# Shaping a minibinder against a DUF3168 domain-containing protein

The target is a DUF3168 domain-containing protein, or possibly one domain of it. Its binding site spans helices and neighboring loops, where many acidic side chains lie among tyrosines and glycines.

Target sequence: MTTTTTELPAVPSIGVNGLTWRKITDQIVAGLEGGISYWAASFKPEGEIKTDVSPWYDDEKFWARGGWKINVETHEDGTEVITPEKLAAALQWLADNHLWRIQQIVKETGDAETGDVFIQACVFKDIVYG

The starting minibinder has 64 residues: MRERRFPIKSPDEVYPALLRGKARYRRQGRSLAELRRDALRQYERQGMNEEILAVMERVLGVAP

Here is the predicted structure of the unmutated complex.
């Protein structure tokens, strides 16, 4: 019998050192708990969430393992979908276009606005609001 | 002002979010003063009311 080690997958490679799933997760939490409600009407995972962490979105294993899909409804537009692929693309897009936001995540100097920007990048590959 | 769903919709939703924020900033080596400034700016931008302000003051150490 082979037992798989429960180490987290590598973070997306975007050409910077020091990025971790904990740091990514911290910015998602900051965005959800204070950053995005002025433009986002809902942030709903598809399917059952299997976690012992409360709230579920504070679980870095959830984000790292992949296979998730989040439906994000906006107040003004329809529903958009975020996936692990869009999260990775958002990190790269920010690295290419707004590097100082990546520095906030890596150096842990971000706040709810940093989280808002990151979630917008996931949804829109742009900073649309704010 | 837009209606907020979470965490600023009610004191009951704000309180646990602020506690998570304290734990997060502490883990990150950031001061409580920094958290206070960030939280005040955030809630002022997003529509603060007196009940939410009272929860902030209680949790973040600026309570009367």
């Amino acid at each position: 019998m082979t037992t798989t080690t429960t180490e987290l997958p590598a973070v997306p490679s975007i050409g910077v050192n020091g990025l971790t799933w904990r740091k990514i997760t911290d910015q998602i939490v900051a965005g959800l708990e204070g950053g995005i409600s002025y433009w986002a009407a809902s942030f709903k995972p598809e399917g059952e969430i299997k976690t012992d962490v409360s709230p579920w979105y504070d679980d870095e294993k959830f984000w790292a393992r992949g296979g998730w899909k989040i439906n994000v409804e906006t107040h003004e537009d329809g529903t958009e979908v975020i996936t692990p692929e869009k999260l990775a693309a958002a990190l790269q897009w920010l690295a290419d276009n707004h590097l100082w936001r990546i520095q906030q995540i890596v150096k842990e100097t971000g706040d709810a606005e940093t989280g808002d920007v990151f979630i917008q990048a996931c949804v829109f590959k742009d900073i649309v609001y704010g | 002002m837009r209606e907020r769903r979470f965490p600023i919709k009610s004191p009951d939703e704000v309180y646990p979010a602020l506690l998570r924020g304290k734990a997060r900033y502490r883990r990150q080596g950031r001061s409580l003063a920094e958290l206070r400034r960030d939280a005040l700016r955030q809630y002022e931008r997003q529509g603060m009311n007196e009940e939410i302000l009272a929860v902030m003051e209680r949790v973040l150490g600026v309570a009367p």

All structures and binding effects described here are computed, and none has been measured. Each candidate is made from the best design so far, called the template, and compared with it.

## The binder's N-terminal loop and nearby helices

Candidate 1 combines F6P, R24E and Y43F, and its predicted affinity falls sharply. In the template, binder Phe6 rests against target Glu33 and Tyr57, Arg24 of helix 1 lies against target Asp26, and Tyr43 of helix 2 grazes target Glu33. The variant cannot be placed reliably on the target. A glutamate beside Asp26 could be repelled, but the effects of the three replacements cannot be separated.

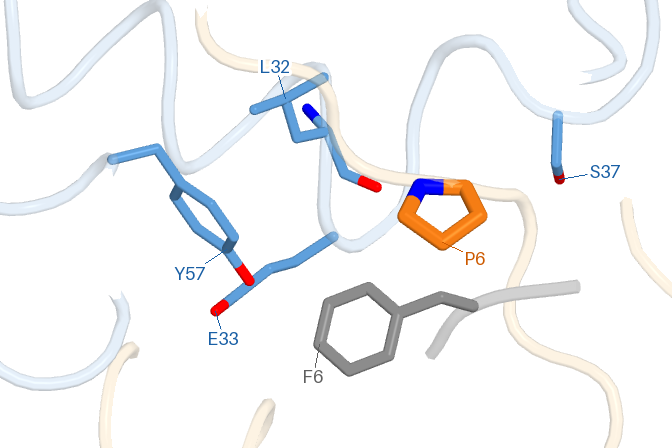
F6P is overlaid on the template's pose near target Glu33 and Tyr57, with the old side chain gray, the new one orange and target residues blue. These views use one predicted model apiece and draw its polar contacts as dashes; only those that persist from model to model count as bonds in the text.

Carrying R4K, R5D and A17G, candidate 2 is expected to attach less firmly. Binder Arg4 lies against target Tyr38 and Arg5 brushes target Ser37, whereas neither new loop residue keeps a contact. In helix 1, Gly17 scarcely reaches target Glu33, against which alanine packs. The pose shifts, and the lost packing may explain the decline. The starting design remains the template.

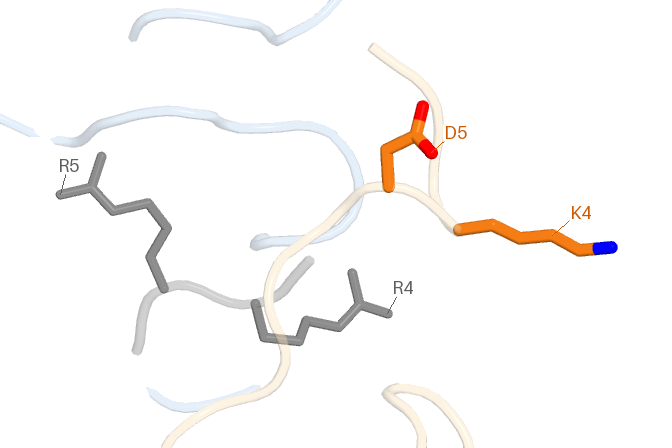
R4K and R5D are shown with the old binder overlaid on the new pose.

In candidate 3, E3P and F6K are predicted to favor binding. Binder position 3 has no stable partner before or after, and Lys6 gives up the phenylalanine's packing against target Glu33 and Tyr57 as the pose shifts. The contacts do not explain the gain, although a more positive loop may suit this acidic surface. Both replacements enter the template.

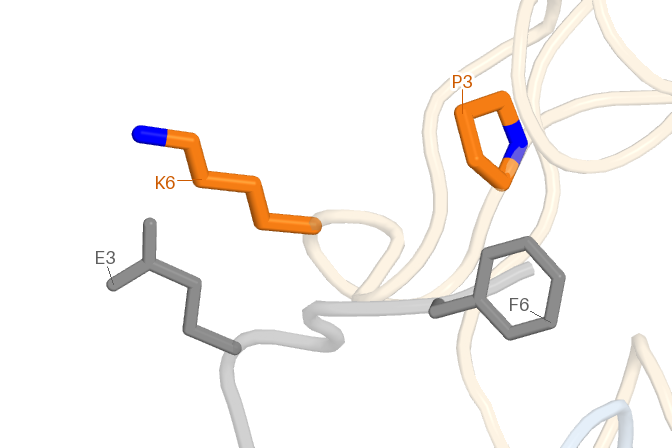
E3P and F6K are shown with the old binder overlaid on the new pose.

With R2K, P7V and A17I, candidate 4 has improved computed affinity. Binder Arg2 has no lasting contact, but Lys2 forms salt bridges with target Glu76 and Asp77, lies against Tyr129, and makes a backbone-to-backbone hydrogen bond with Val128. Binder Val7 reaches target Ser37 where the proline has no partner, and Ile17 maintains the packing against target Glu33.

Binder Met1 also settles against target Tyr129 and Gly130, and Arg4 against target Tyr38. Anchoring the N-terminus is a plausible source of the gain, though no single replacement can be credited. All three are carried forward.

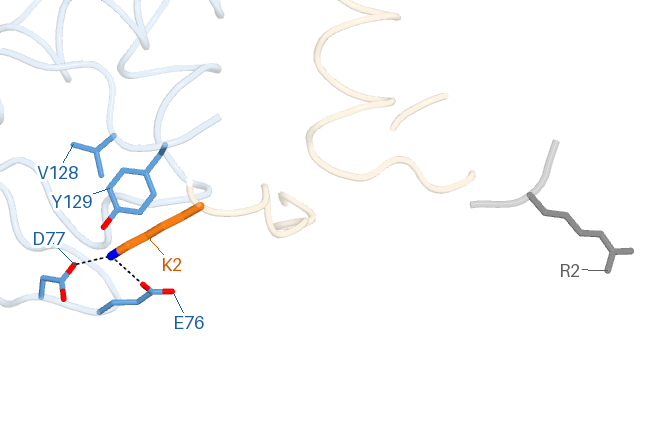
R2K is shown near target Glu76, Asp77, Val128 and Tyr129, with the old binder overlaid on the new pose.

## The binder's helices and their connecting loop

Candidate 5, the R24S variant, is predicted to bind far less tightly than the template. Binder Arg24 lies against target Asp26, and with serine no dependable binding arrangement emerges. The arginine's length, its positive charge near an acid, or both probably help to seat helix 1.

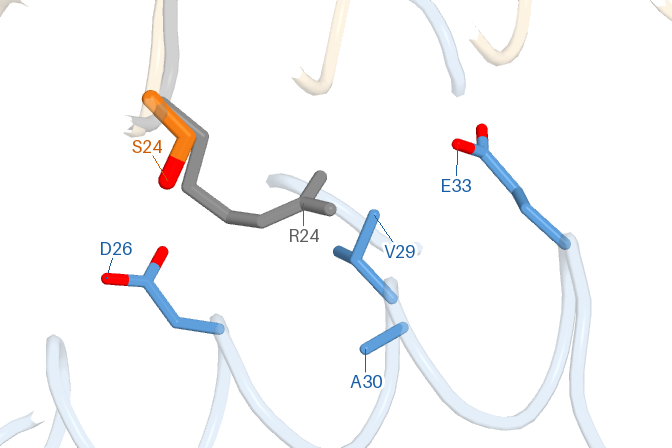
R24S is overlaid on the template's pose near target Asp26, Val29, Ala30 and Glu33.

Introducing Y43K in candidate 6 greatly decreases modelled affinity. The faint contact of binder Tyr43 with target Glu33 disappears and the pose shifts. Binder Met1 leaves target Tyr129 and Gly130, and Lys2 loses its bridge to target Asp77. Since the tyrosine hardly meets the target, its ring may instead support the binder's own helical packing.

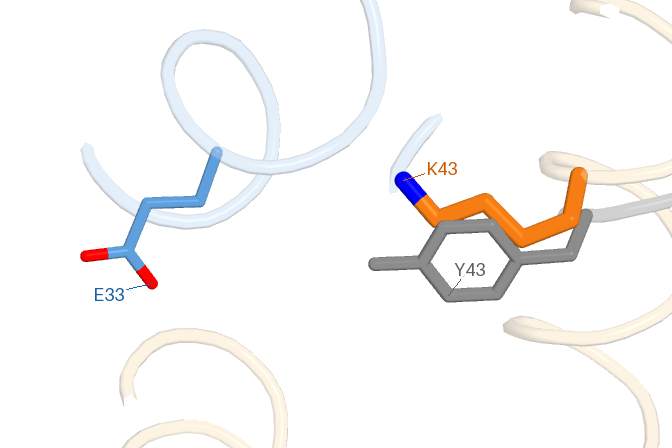
Y43K is shown beside target Glu33.

For candidate 7, with V7A and R20K, predicted affinity drops steeply. In the template, Val7 rests against target Ser37, while Arg20 of helix 1 forms a salt bridge with target Glu33 and lies against Pro55. The variant has no trustworthy pose. Lysine keeps the charge but lacks arginine's reach and broad hydrogen-bonding group, which may matter here, as may the smaller side chain at position 7.

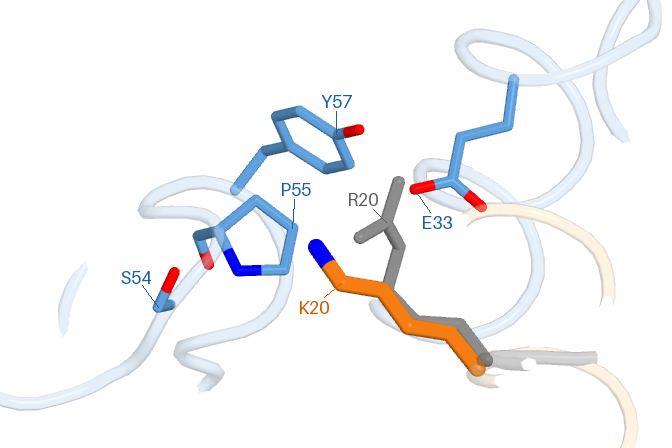
R20K is overlaid on the template's pose near target Glu33, Pro55 and Tyr57.

Carrying Q28H and R30K, candidate 8 is expected to hold the target much less firmly. Binder Gln28 hydrogen-bonds to target Asp26 and rests against Glu108. In the connecting loop, binder Arg30 hydrogen-bonds to the backbone of target Glu108 and Gly110 and lies along Thr109. Histidine and lysine may fail to reproduce this geometry, but the variant's placement is too uncertain to tell. Candidate 4 remains the template.

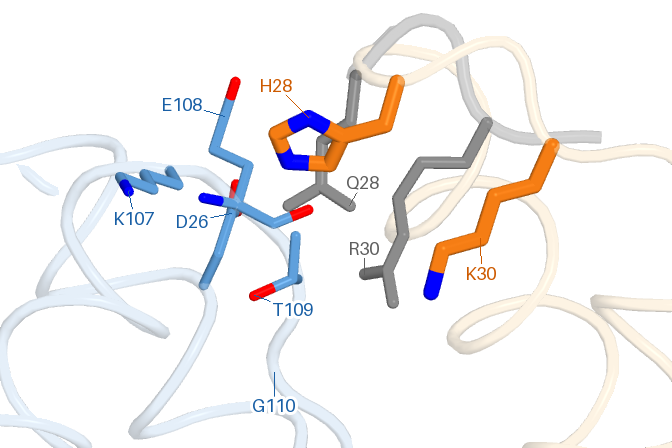
Q28H and R30K are overlaid on the template's pose near target Asp26, Glu108, Thr109 and Gly110.

## The binder's N-terminus and the target's loops

In candidate 9, R5Y has a roughly neutral influence on predicted binding. Both side chains lie against target Tyr38 and His75, but binder Tyr5 trades a salt bridge with target Glu76 for a backbone hydrogen bond with Tyr38. Binder Met1 and Lys2 lose the same contacts as in candidate 6, suggesting that those losses alone do not explain that earlier decline. Here gains and losses may balance, and the template keeps Arg5.

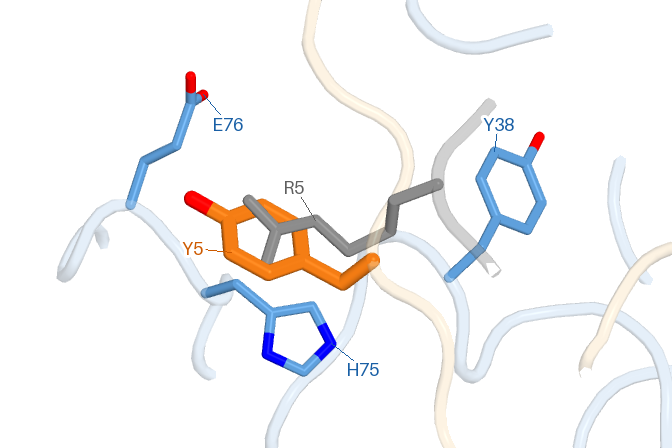
R5Y is shown with target Tyr38, His75 and Glu76.

With M1I and I17R, candidate 10 has greatly diminished computed affinity. The template sets Met1 against target Tyr129 and Gly130, and Ile17 against target Glu33. The variant yields no convincing complex. Arginine looks like a natural partner for a glutamate, but it may be too long for this position, and M1I could also contribute.

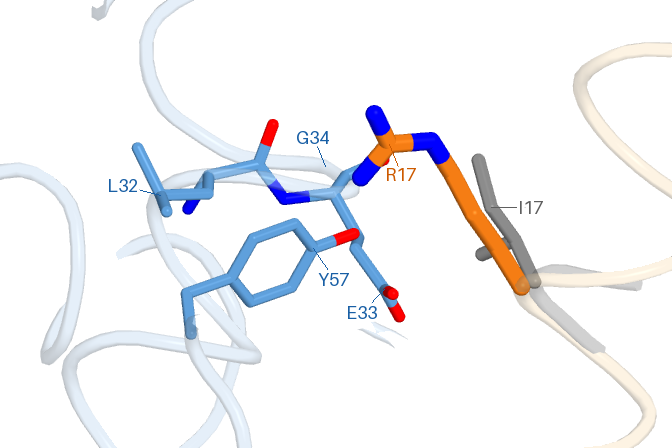
I17R is overlaid on the template's pose near target Leu32, Glu33, Gly34 and Tyr57.

Candidate 11, the M1R variant, is predicted to bind more tightly than the template. Binder Arg1 keeps methionine's contacts with target Tyr129 and Gly130 and extends them to Ile127 and Val128. The gain comes even though binder Lys2 loses its bridge to target Asp77 and Arg4 loses a hydrogen bond to the backbone of target Gly130. Broader packing along the target's C-terminus, perhaps helped by the added charge, appears to outweigh these losses. M1R joins the template.

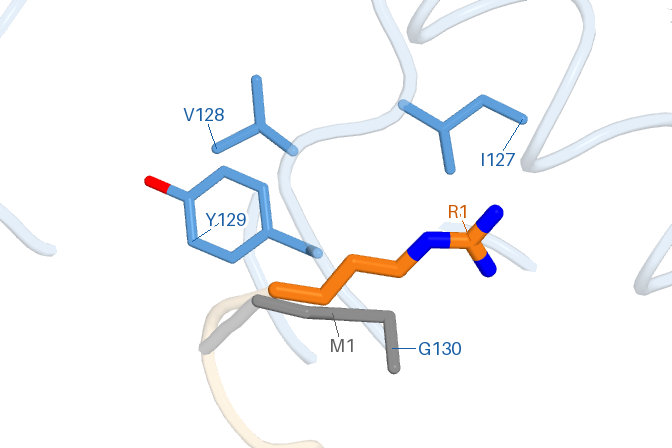
M1R is shown with target Ile127, Val128, Tyr129 and Gly130.

Introducing K2T in candidate 12 decreases modelled affinity. Binder Lys2 pairs with target Glu76, lies against Val128 and Tyr129, and makes backbone hydrogen bonds with Val128 and Gly130. Threonine only skims Glu76. Binder Arg1 also loses target Ile127, and Arg4 loses a salt bridge with target Asp116. Lysine seems to hold the whole segment in register, so it is retained.

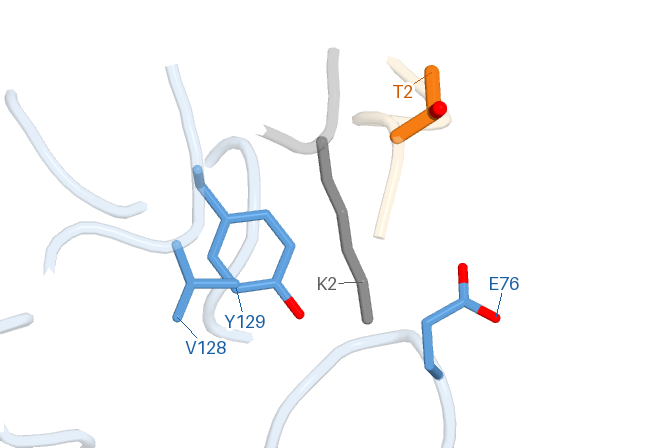
K2T is shown with target Glu76, Val128 and Tyr129.

## The binding face of helix 1

For candidate 13, with R27L, predicted affinity falls far below the template's. Binder Arg27 forms a salt bridge with target Asp26 while sitting near the like charge of target Arg22. Leucine would remove both the attraction and the repulsion, and the variant finds no well-defined pose. The salt bridge is probably worth more than the repulsion costs.

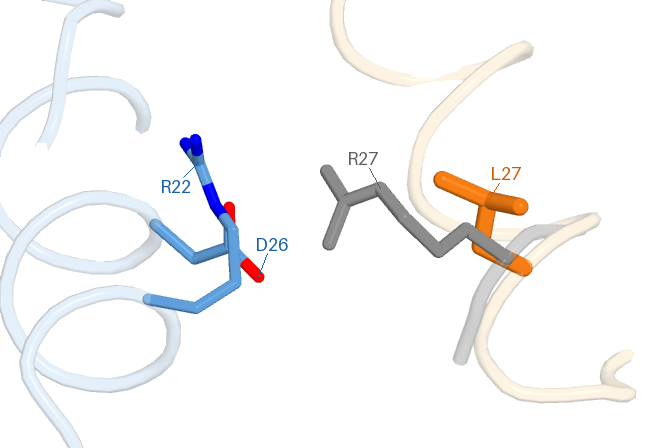
R27L is overlaid on the template's pose near target Arg22 and Asp26.

Carrying I17V, R20Y and R24P, candidate 14 is expected to attach much less firmly. In the template, these positions meet target Glu33, Pro55 and Asp26, but the variant's contacts cannot be assigned. Tyrosine cannot replace binder Arg20's salt bridge, and proline may distort helix 1 besides removing Arg24. The share of each replacement is unknown.

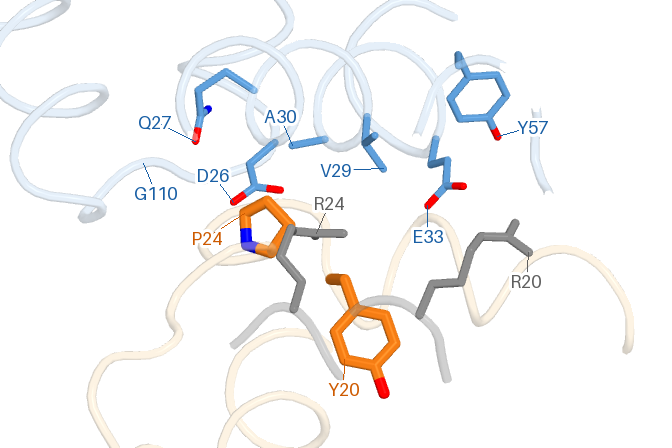
R20Y and R24P are overlaid on the template's pose near target Asp26, Ala30, Glu33 and Tyr57.

In candidate 15, I17E, R24A and R30K are predicted to disfavor binding strongly. No reliable pose remains. Binder Glu17 would face the like charge of target Glu33, Ala24 would probably fall short of target Asp26, and Lys30 might not span the backbone of target Glu108 and Gly110 as arginine does. Any of these could contribute.

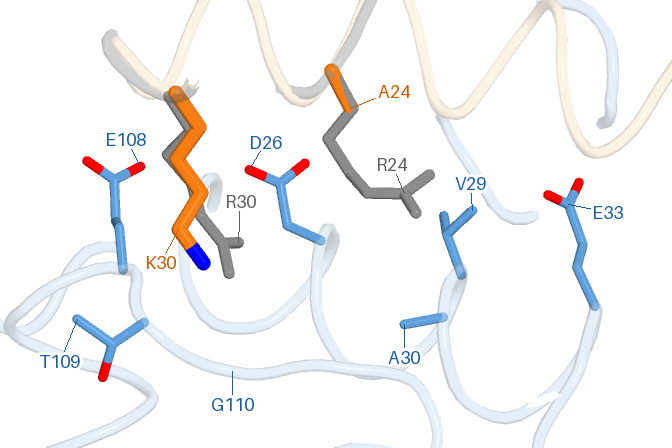
R24A and R30K are overlaid on the template's pose near target Asp26, Glu108, Thr109 and Gly110.

With V14L and I17F, candidate 16 has severely diminished computed affinity. Binder Val14 has no regular partner on the target, while Ile17 rests against target Glu33. The variant cannot be positioned with confidence. Both replacements add bulk to helix 1, so crowding at the interface or within the binder is a possible cause.

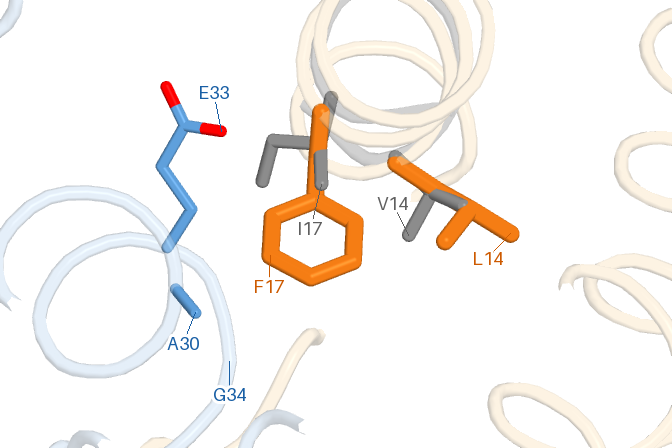
V14L and I17F are overlaid on the template's pose near target Ala30, Glu33 and Gly34.

## The interface as a whole

The best design is candidate 11, which carries M1R, R2K, E3P, F6K, P7V and A17I. It is predicted to bind far better than the starting design, and its interface is modelled with confidence.

Final sequence: RKPRRKVIKSPDEVYPILLRGKARYRRQGRSLAELRRDALRQYERQGMNEEILAVMERVLGVAP

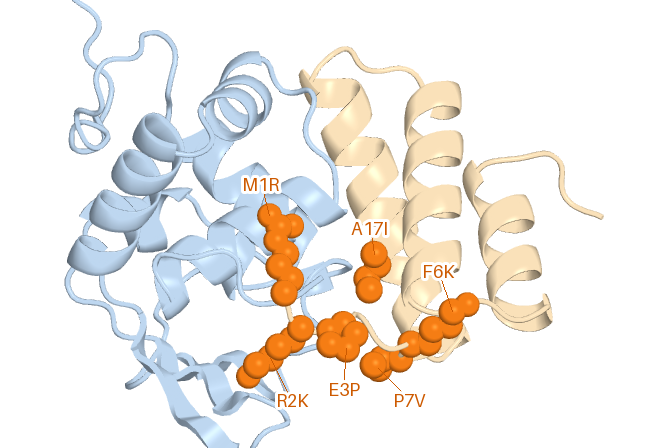
The final complex shows the target in pale blue and the binder in pale orange, with side chains that differ from the start as orange spheres.

The predictions favor a binder that meets this acidic site with long, positive side chains in particular places. At the N-terminus, they favor Arg1 along target residues 127 to 130, and Lys2 paired with target Glu76. In helix 1, they favor Arg24 and Arg27 beside target Asp26. Single replacements support all four choices, and also favor tyrosine over lysine at binder position 43.

Evidence from combined replacements is less direct. It favors binder Val7 against target Ser37, a medium-sized aliphatic Ile17 and a salt-bridging Arg20 at target Glu33, and hydrogen bonds from binder Gln28 and Arg30 to target Asp26 and the Glu108 to Gly110 loop. Binder Arg41 and Arg45 bridge to target Glu113 in the final model, but are untested. An aromatic ring at binder position 6 appears dispensable.

The predictions disfavor short or uncharged substitutes for the binder's Lys2 and the contacting arginines of helix 1. More tentatively, they disfavor glycine, charged or aromatic residues at position 17, proline within helix 1, and lysine at positions 20 and 30, where keeping the charge may not be enough.